# Fitting an antibody Fv to a trigger factor C-terminal domain-containing protein

The target is a bacterial protein annotated as containing a trigger factor C-terminal domain, and the sequence used may represent only one domain. The site runs from Glu45 to Phe70, across helices and adjoining loops. It mixes hydrophobic residues, such as Leu50 and Phe55, with charged ones, such as Glu54 and Arg58.

Target sequence: MLQQVTVKTDDRKTLKPLLKSAIENEMKMVRLGLEHTRARLEDFEKKYQLSSEEFEHRLQSSESAETVDFSEWRMEIGMLKLLERQYKALEDAELD

Starting Fv: VH: EVQLQESGTELVKPGASVKISCKASGYTFTDYLMHWVKQRPEQGLEWIGYINLNNGNTKYNEKFKVKATLTADQSSSTAYMQLNSLTSEDSAVYFCKREDLFNPAGEYWGQGTTLTVSS VL: DIELTQSPSSLSASLGGKVTITCKASQDIKNFLGWYQHKPGKGPRLLIHYANRLLPGIPSRFRGSGSGRDYSFSISNLEGGDIATYYCLQERDGYTFGGGTKLEIK

Co-folded model of the target and the binder:
């Protein structure tokens, strides 16, 4: 079920195209973040020969002290999930 | 180079217990799980359980929870599996396997211990 | 408990040919599946992890694929050294081997 956000204005004809442009610009910024985060994840996955999904699963059985690499890898996985949610929200937005 | 050495072939009587050992050499400080696997010709491979060599935590296949007890001596890098109340169904080859949680290429298997339960 | 149904239980194939083995899980295992080769007198050997990732040193004629509950393993350009029993193993929740597939080459 679609949710609605309302913006009140006295000049809809001017504002609606500006909001569309703002959404498109934010999508570009989020896409750049996705590209960066995915590239960093690929570097970790190549270095350790593990997918990020395998890494997360195996951490559940780990007692090892956290390394700098593992902290960064976990942070990048979290960033990917956040950015993907943001991109989908912007992509699905409908302006009327 | 990592090598796993299992204890030798065992011939035991029904009702007895046996303790099989698996010693790892070339040990490193990464997290390891030591698994135990049962092999019989018609049954294939069955996972028994693992022990985390760093903290002693265990997880068992429910089928083996009463039959097997897994322990480890961290100072000697040796894992043990004790099998209780032996029957002919326990006659098998038993493998240890060390899993490196963060390196799939770091998996090593022992040569197998043949256990024969015979009256 | 996650069950794995591996098919077929045995195969016979010609040198240079191709075989395919399947493994079906009782629930979604999210690619947490490995493929093992087991020859008599030796410990099993991990060939593929995470459904489709080859271990170092494993020839590309070995291939894994699939997702969800349905996974496949194939060997192309069969060689005499491929005679073995092959197993799938899930590691999504606990560990479960498939029933195994004996491969013969004629």
């Amino acid at each position: 079920m679609l949710q609605q956000v309302t913006v009140k204005t006295d000049d809809r004809k001017t504002l609606k195209p500006l909001l569309k442009s703002a959404i498109e610009n934010e999508m570009k910024m989020v896409r750049l973040g996705l590209e960066h985060t995915r590239a960093r994840l690929e570097d970790f996955e190549k270095k350790y020969q593990l997918s990020s999904e395998e890494f997360e699963h195996r951490l559940q059985s780990s007692e090892s002290a956290e390394t700098v690499d593992f902290s960064e890898w976990r942070m990048e996985i979290g960033m990917l999930k956040l950015l993907e949610r943001q991109y989908k929200a912007l992509e699905d937005a409908e302006l009327d | 180079e990592v090598q796993l050495q299992e204890s030798g072939t065992e011939l035991v009587k029904p009702g007895a217990s046996v303790k099989i050992s698996c010693k790892a050499s070339g040990y490193t400080f990464t997290d390891y799980l030591m698994h135990w696997v049962k092999q019989r010709p018609e049954q294939g491979l069955e996972w028994i359980g693992y022990i985390n060599l760093n903290n002693g935590n265990t997880k068992y296949n429910e089928k083996f929870k009463v039959k097997a007890t897994l322990t480890a001596d961290q100072s000697s890098s040796t894992a043990y599996m004790q099998l209780n109340s032996l029957t002919s169904e326990d006659s098998a080859v038993y493998f240890c396997k060390r899993e490196d949680l963060f390196n799939p290429a770091g998996e090593y298997w022992g040569q197998g211990t043949t256990l024969t339960v015979s009256s | 408990d996650i069950e794995l149904t591996q098919s077929p239980s045995s195969l016979s194939a010609s040198l240079g040919g191709k075989v395919t083995i399947t493994c079906k899980a009782s629930q979604d295992i999210k690619n947490f599946l490995g493929w093992y080769q087991h020859k008599p007198g030796k410990g099993p050997r991990l060939l593929i992890h995470y459904a489709n990732r080859l271990l170092p040193g494993i020839p590309s004629r070995f291939r894994g694929s699939g997702s969800g509950r349905d996974y496949s393993f194939s060997i192309s350009n069969l060689e005499g050294g491929d005679i073995a029993t092959y197993y799938c193993l899930q590691e999504r929740d606990g560990y479960t081997f498939g029933g195994g597939t004996k491969l013969e080459i004629k």

Numbering is sequential along each chain. Binder residues are labelled VH or VL, and unlabelled residues belong to the target. All structures and changes in binding come from computation, not measurement.

## CDR-H3 and the neighbouring VL loops

Candidate 1 changes VH Pro104 to Met and VL Arg92 to Ser. The proline packs against Leu50, while the arginine only grazes His57. This mutant should bind more avidly than the starting design. VH Met104 reaches Gln49 and Arg58 as well as Leu50, and VL Ser92 remains peripheral. The longer, flexible methionine may fill the surface better, although neither substitution is tested alone. Both are carried forward.

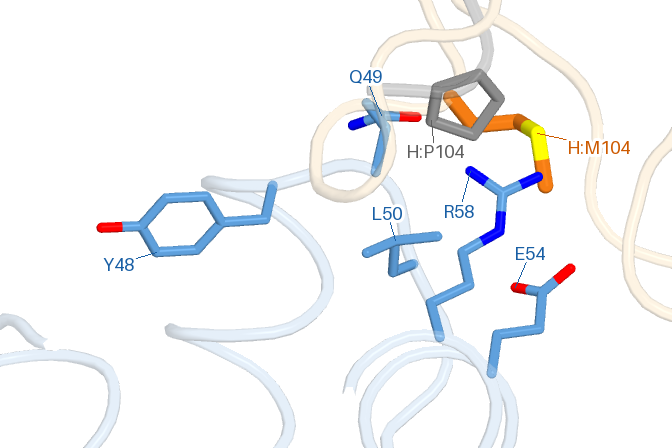
VH Pro104 to Met near Gln49, Leu50 and Arg58, with the old side chain gray, the new one orange and target residues blue. Here and below, any dashes link polar atoms that lie close in one sampled model; only those that persist from model to model count as bonds in the text.

Candidate 2 changes VH Leu101 to Tyr, VH Asn103 to Phe and VH Ala105 to Leu. The leucine lies against Arg58, Ser61 and Ser62, while the other two skim the stretch from Tyr48 to Leu50. The predicted consequence for complex formation is a large loss relative to the best design so far. No reliable binding pose emerges, perhaps because the larger side chains crowd CDR-H3.

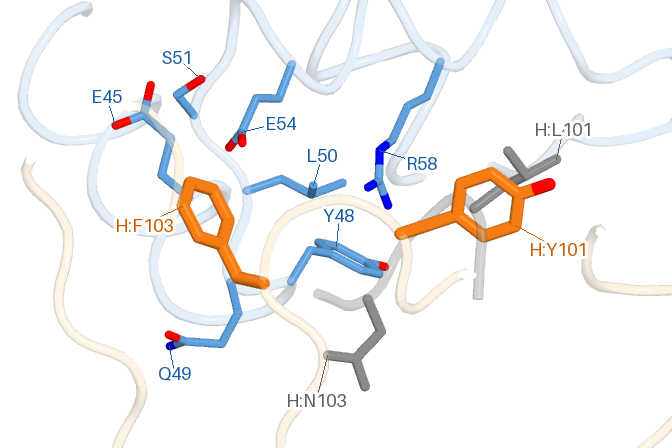
VH Leu101 to Tyr and VH Asn103 to Phe, overlaid on the earlier pose near Tyr48, Leu50 and Arg58.

Candidate 3 changes VH Glu99 to Asp, VL Phe32 to Asp, VL Pro56 to Ala and VL Ser92 to Pro. In that order, the original residues form a salt bridge with Arg58, cover Glu53, Glu54 and His57, contact Gln49, and brush His57. Carrying these substitutions, the binder is predicted to be severely impaired. Its placement is uncertain, but an aspartate facing two target glutamates could well be repelled.

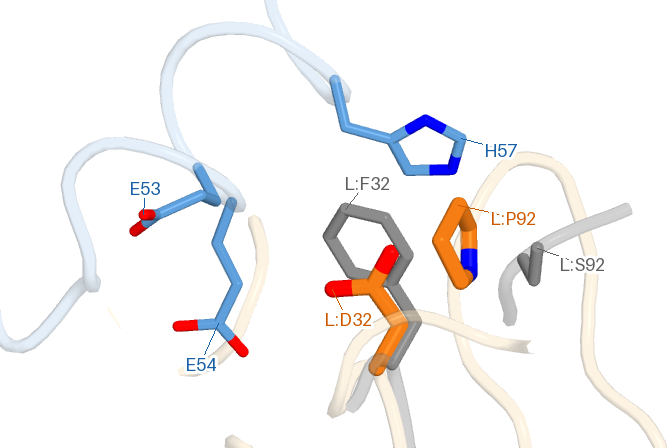
VL Phe32 to Asp and VL Ser92 to Pro, overlaid on the earlier pose beside Glu53, Glu54 and His57.

Candidate 4 changes VH Leu101 to Ile, VL Tyr50 to Lys and VL Ser92 to Ile. The leucine rests on Arg58, the tyrosine on Ser51, Glu53 and Glu54, and the serine lies near His57. With these engineered in, the target should find the binder a much looser partner. Lysine might seem suited to the acidic patch, but without a dependable pose, no salt bridge can be assumed.

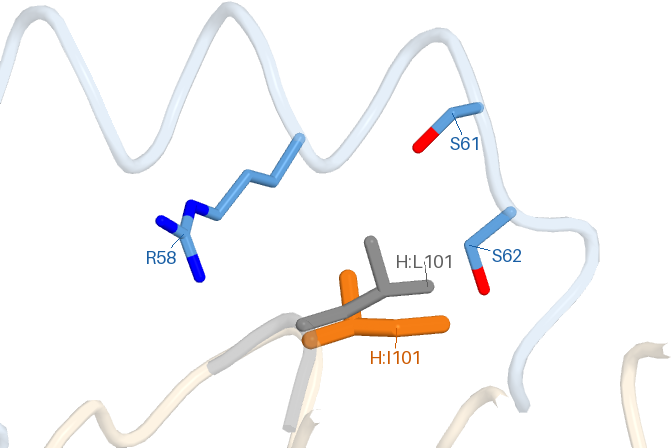
VH Leu101 to Ile beside Arg58, Ser61 and Ser62.

Candidate 5 changes VH Asn55 to His, VH Asn103 to Asp, VL His49 to Arg and VL Tyr50 to Asn. The asparagines touch Glu63 and, lightly, Tyr48 to Leu50. Both VL residues pack on Glu54 and hydrogen-bond with it. The mutant should bind far less avidly than the best design so far. The complex is poorly defined, and the loss cannot be assigned to any one substitution.

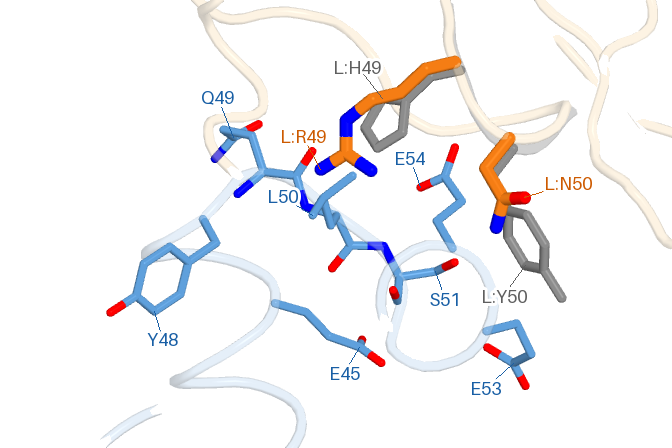
VL His49 to Arg and VL Tyr50 to Asn, overlaid on the earlier pose near Leu50, Ser51 and Glu54.

## The surface around Arg58 and the Ser62 loop

Candidate 6 changes VH Asn54 to Thr, VH Asn55 to Val, VH Leu101 to Val and VL Tyr50 to Trp. The original residues respectively graze Ser64 and pack on Glu63, Arg58 and the Glu53–Glu54 pair. Complex formation is predicted to suffer greatly. No convincing pose is found, though valine may fit against Arg58 less well than leucine.

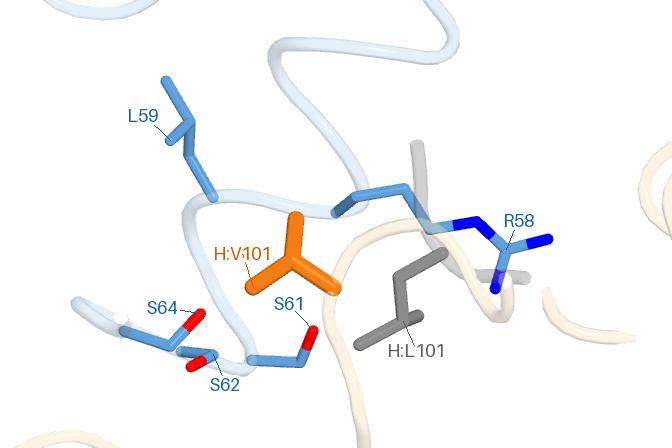
VH Leu101 to Val near Arg58, Ser61 and Ser62.

Candidate 7 changes VH Phe102 to Val and VL Ser92 to Arg. The phenylalanine nestles among Leu50, Phe55, Arg58, Leu59, Ser62 and Phe70, whereas the serine hardly meets His57. So altered, the binder is expected to be impaired. Its pose is unresolved, but valine would probably leave much of this hydrophobic pocket empty.

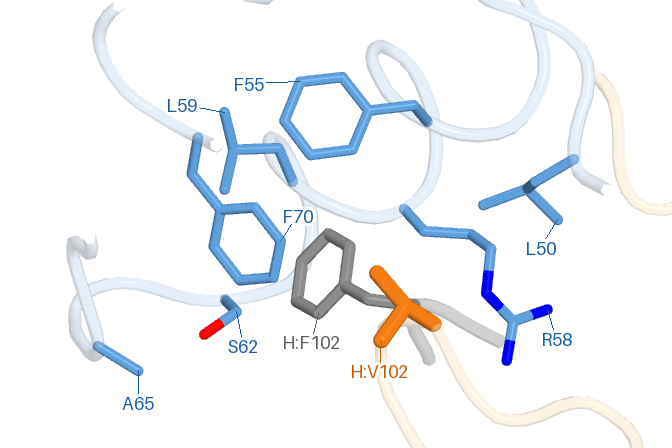
VH Phe102 to Val among Leu50, Phe55, Leu59 and Phe70.

Candidate 8 changes VH Leu101 to Phe, VH Phe102 to Leu, VL Phe32 to Met and VL His49 to Phe. The VH pair covers Arg58 and the pocket, while the VL pair contacts Glu54 and its neighbours. The target should find this a far looser partner. No trustworthy pose results. Phenylalanine cannot supply the histidine's hydrogen bond to Glu54, and the swapped VH side chains may fit poorly.

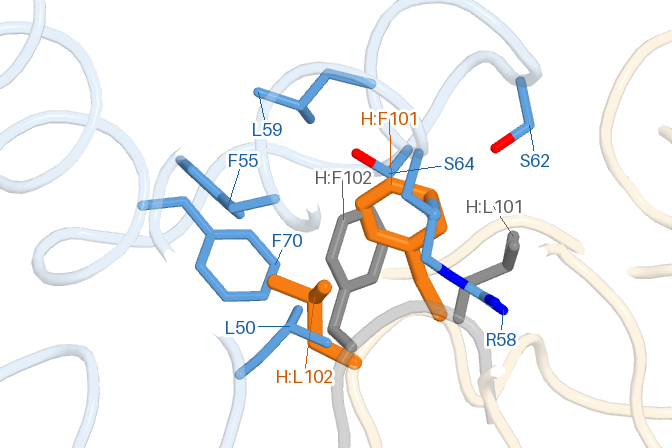
VH Phe102 to Leu and VH Leu101 to Phe near Phe55, Arg58 and Phe70.

Candidate 9 changes VH Asn54 to Val, VH Leu101 to Ala, VL Phe32 to Glu and VL Ser92 to Asn. The leucine and phenylalanine pack on Arg58 and the acidic patch respectively, while the others skim Ser64 and His57. The mutant should bind much less avidly. It has no clear placement, and reduced packing and charge repulsion are both plausible causes.

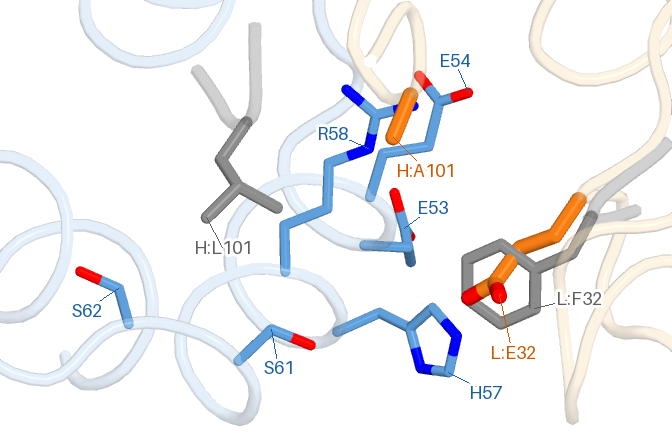
VL Phe32 to Glu and VH Leu101 to Ala, overlaid on the earlier pose near Glu53, Glu54 and Arg58.

Candidate 10 changes VH Asn54 to Ala, VH Met104 to Pro and VL Glu91 to Thr. The asparagine grazes Ser64, and the methionine contacts Gln49, Leu50 and Arg58. The glutamate forms a salt bridge with Arg58 but also sits near the like-charged Glu54. A large loss in complex formation is predicted, with no secure pose. Giving up both the methionine's reach and the salt bridge may be responsible.

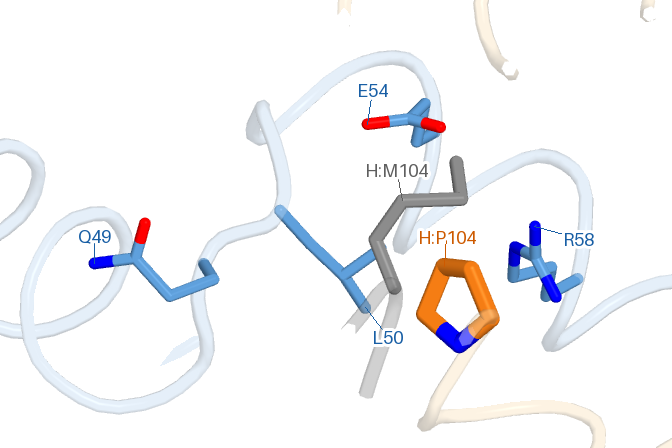
VH Met104 to Pro near Gln49, Leu50 and Arg58.

## The Glu53–His57 face and its surroundings

Candidate 11 changes VH Asn55 to Ile and VL Phe32 to Leu. The asparagine lies against Glu63, and the phenylalanine against Glu53, Glu54 and His57. Carrying the pair, the binder is modelled as greatly impaired and cannot be placed with confidence. Leucine may be a poor substitute for a flat ring, or isoleucine may suit Glu63 badly.

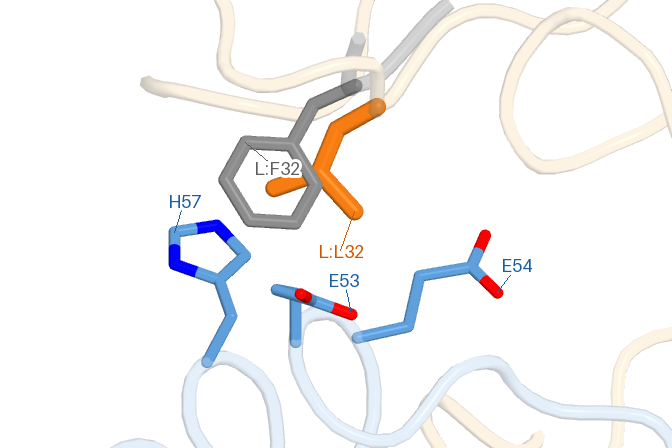
VL Phe32 to Leu, overlaid on the earlier pose beside Glu53, Glu54 and His57.

Candidate 12 changes VH Asn54 to Ser, VH Leu101 to Tyr and VL Phe32 to Met. The original residues respectively brush Ser64, pack on Arg58 and cover the acidic patch. The target should again find a much looser partner. No firm pose explains why, although the last two substitutions also appear in earlier candidates with predicted losses.

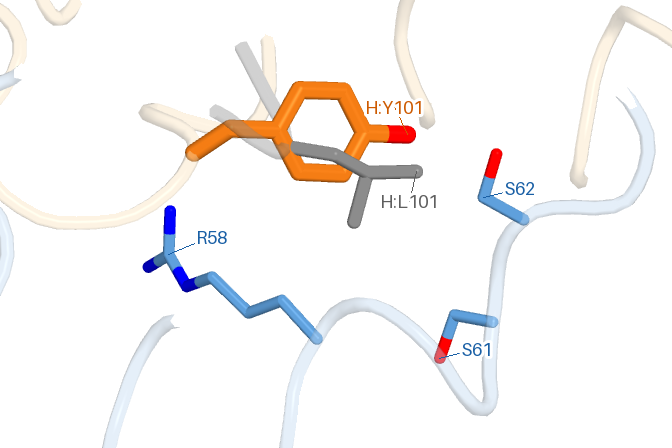
VH Leu101 to Tyr, overlaid on the earlier pose beside Arg58, Ser61 and Ser62.

Candidate 13 changes VH Asn57 to Asp, VL Tyr50 to Asn and VL Glu91 to Tyr. The asparagine scarcely reaches Glu63, the tyrosine covers Ser51, Glu53 and Glu54, and the glutamate pairs with Arg58 close to Glu54. This mutant should bind more avidly than the best design so far, and all three substitutions are kept.

VL Asn50 hydrogen-bonds to Ser51 and Glu53, and VL Tyr91 packs on and hydrogen-bonds to Glu54. VH Asp57 makes no lasting contact, while VH Met104 gains a backbone hydrogen bond with Gln49. Neutral donors facing the acidic patch may outweigh the lost salt bridge. VL Asn50 also appears in candidate 5, so the accompanying substitutions evidently matter.

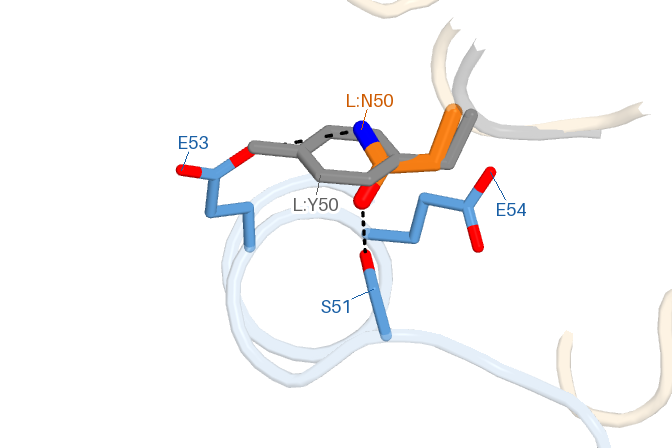
VL Tyr50 to Asn beside Ser51, Glu53 and Glu54.

Candidate 14 changes VH Glu99 to Ile, VH Asn103 to Gln, VL Asn31 to Leu and VL Tyr95 to Trp. The VH residues form a salt bridge with Arg58 and contact Tyr48, respectively, while the VL residues graze Glu53 and Arg58. The predicted effect on complex formation is a large loss. The pose is undetermined, but removing the remaining charged partner of Arg58 is a likely contributor.

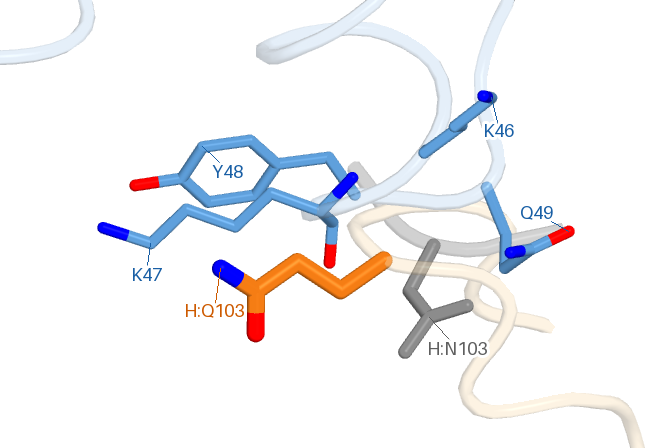
VH Asn103 to Gln, overlaid on the earlier pose near Lys47, Tyr48 and Gln49.

## The VH loops and the Leu50–Phe70 surface

Candidate 15 changes VH Phe29 to Ser, VH Met34 to Phe, VH Asp100 to Glu and VH Glu107 to Asp. Only the aspartate regularly meets the target, lightly touching Arg58. Carrying this set, the binder is predicted to be improved, and it becomes the best design so far. None of the new residues makes a persistent contact, so contacts do not explain the gain. An effect on loop shape is possible.

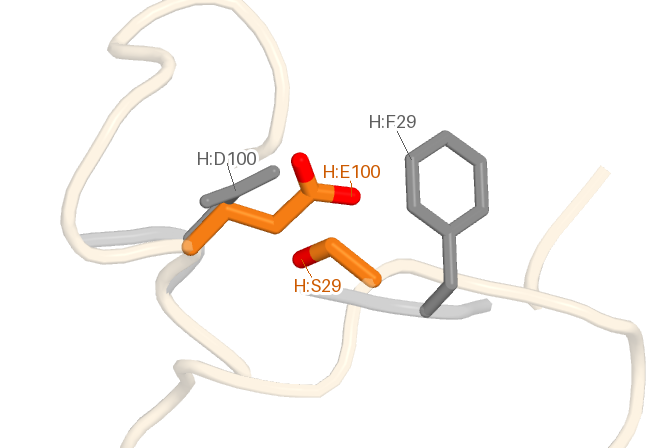
VH Asp100 to Glu and VH Phe29 to Ser, with no target residue close enough to draw.

Candidate 16 changes VH Asn103 to Gly, VH Met104 to Pro, VL Asn50 to Tyr and VL Ser92 to Arg. The VH residues respectively skim Tyr48 and pack on Gln49 and Leu50, while the VL residues hydrogen-bond to Ser51 and His57. With these engineered in, the target should find a far looser partner. Proline, which lacks an amide hydrogen, loses the backbone bond to Gln49, and tyrosine loses the bond to Ser51. VH Phe102 also leaves Leu50, suggesting that CDR-H3 sits less snugly.

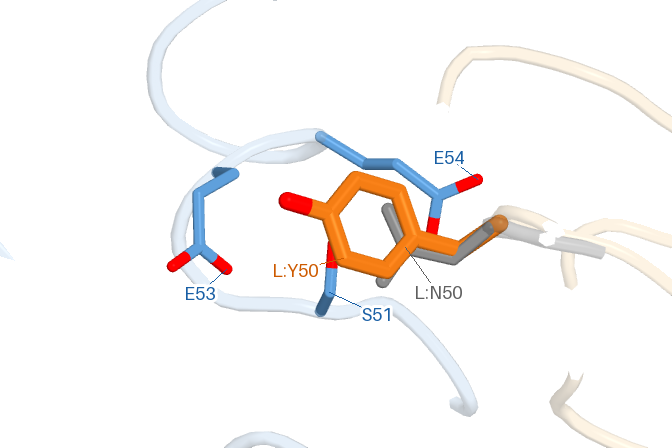
VL Asn50 to Tyr beside Ser51, Glu53 and Glu54.

Candidate 17 changes VH Phe102 to Ile and VH Asn103 to Tyr. The phenylalanine fills the pocket, while the asparagine brushes Tyr48 and Gln49. The mutant should bind far less avidly. VH Ile102 touches only Tyr48 and Phe70, and VH Tyr103 packs on Tyr48. That peripheral contact apparently cannot make up for the vacated pocket and lost packing on Gln49.

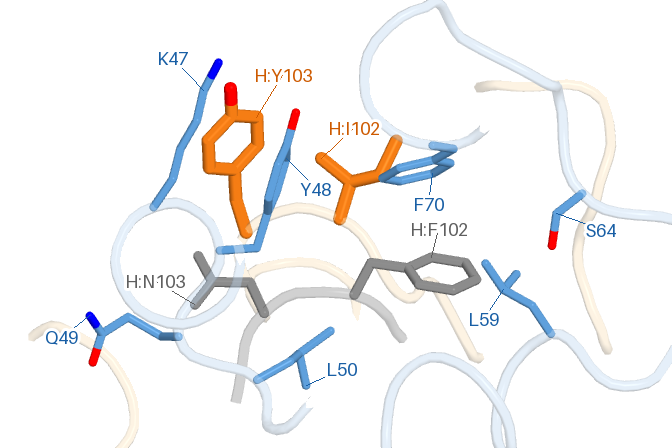
VH Phe102 to Ile and VH Asn103 to Tyr near Tyr48, Leu50 and Phe70.

Candidate 18 changes VH Leu101, which rests on Arg58, to Trp, and VH Phe102, the pocket residue, to Tyr. A large loss in complex formation is predicted. VH Trp101 takes over much of the pocket and hydrogen-bonds to Ser62 and Glu63, while VH Tyr102 shifts to Tyr48 and Phe70. The tryptophan's extensive contacts may come at the cost of displacing a better-fitting neighbour.

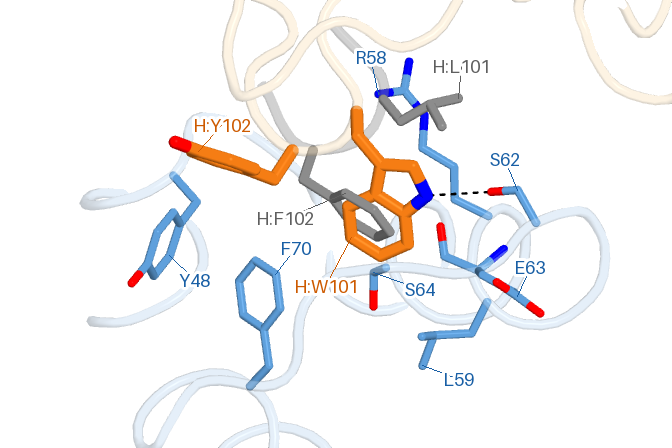
VH Leu101 to Trp and VH Phe102 to Tyr near Tyr48, Arg58, Leu59 and Phe70.

## The whole interface

Candidate 15 is the best design overall, combining its own substitutions with those of candidates 1 and 13. It is predicted to bind far better than the starting Fv, although its modelled interface is only moderately certain.

Final Fv: VH: EVQLQESGTELVKPGASVKISCKASGYTSTDYLFHWVKQRPEQGLEWIGYINLNNGDTKYNEKFKVKATLTADQSSSTAYMQLNSLTSEDSAVYFCKREELFNMAGDYWGQGTTLTVSS VL: DIELTQSPSSLSASLGGKVTITCKASQDIKNFLGWYQHKPGKGPRLLIHNANRLLPGIPSRFRGSGSGRDYSFSISNLEGGDIATYYCLQYSDGYTFGGGTKLEIK

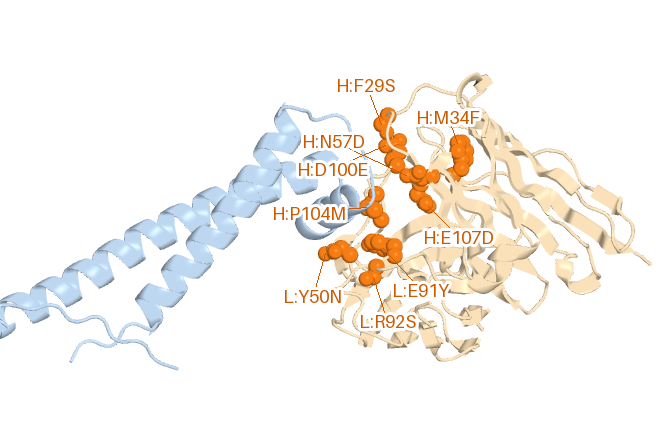
The final complex, with the target pale blue, the binder pale orange and side chains that differ from the start as orange spheres.

Because substitutions are always tested in groups, preferences at single positions remain inferences. The predictions favor VH Phe102 in the pocket lined by Leu50, Phe55, Leu59 and Phe70. Beside it, they favor VH Leu101 against Arg58, VH Glu99 to pair with that arginine's charge, and a flexible VH Met104 along Gln49 and Leu50.

On the acidic face, they favor the flat ring of VL Phe32 and hydrogen-bond donors: VL His49 and VL Tyr91 for Glu54, and VL Asn50 for Ser51. They argue against acidic side chains facing Glu53 and Glu54, proline at VH position 104, and any resizing of VH Leu101 or VH Phe102 that could empty or crowd the pocket.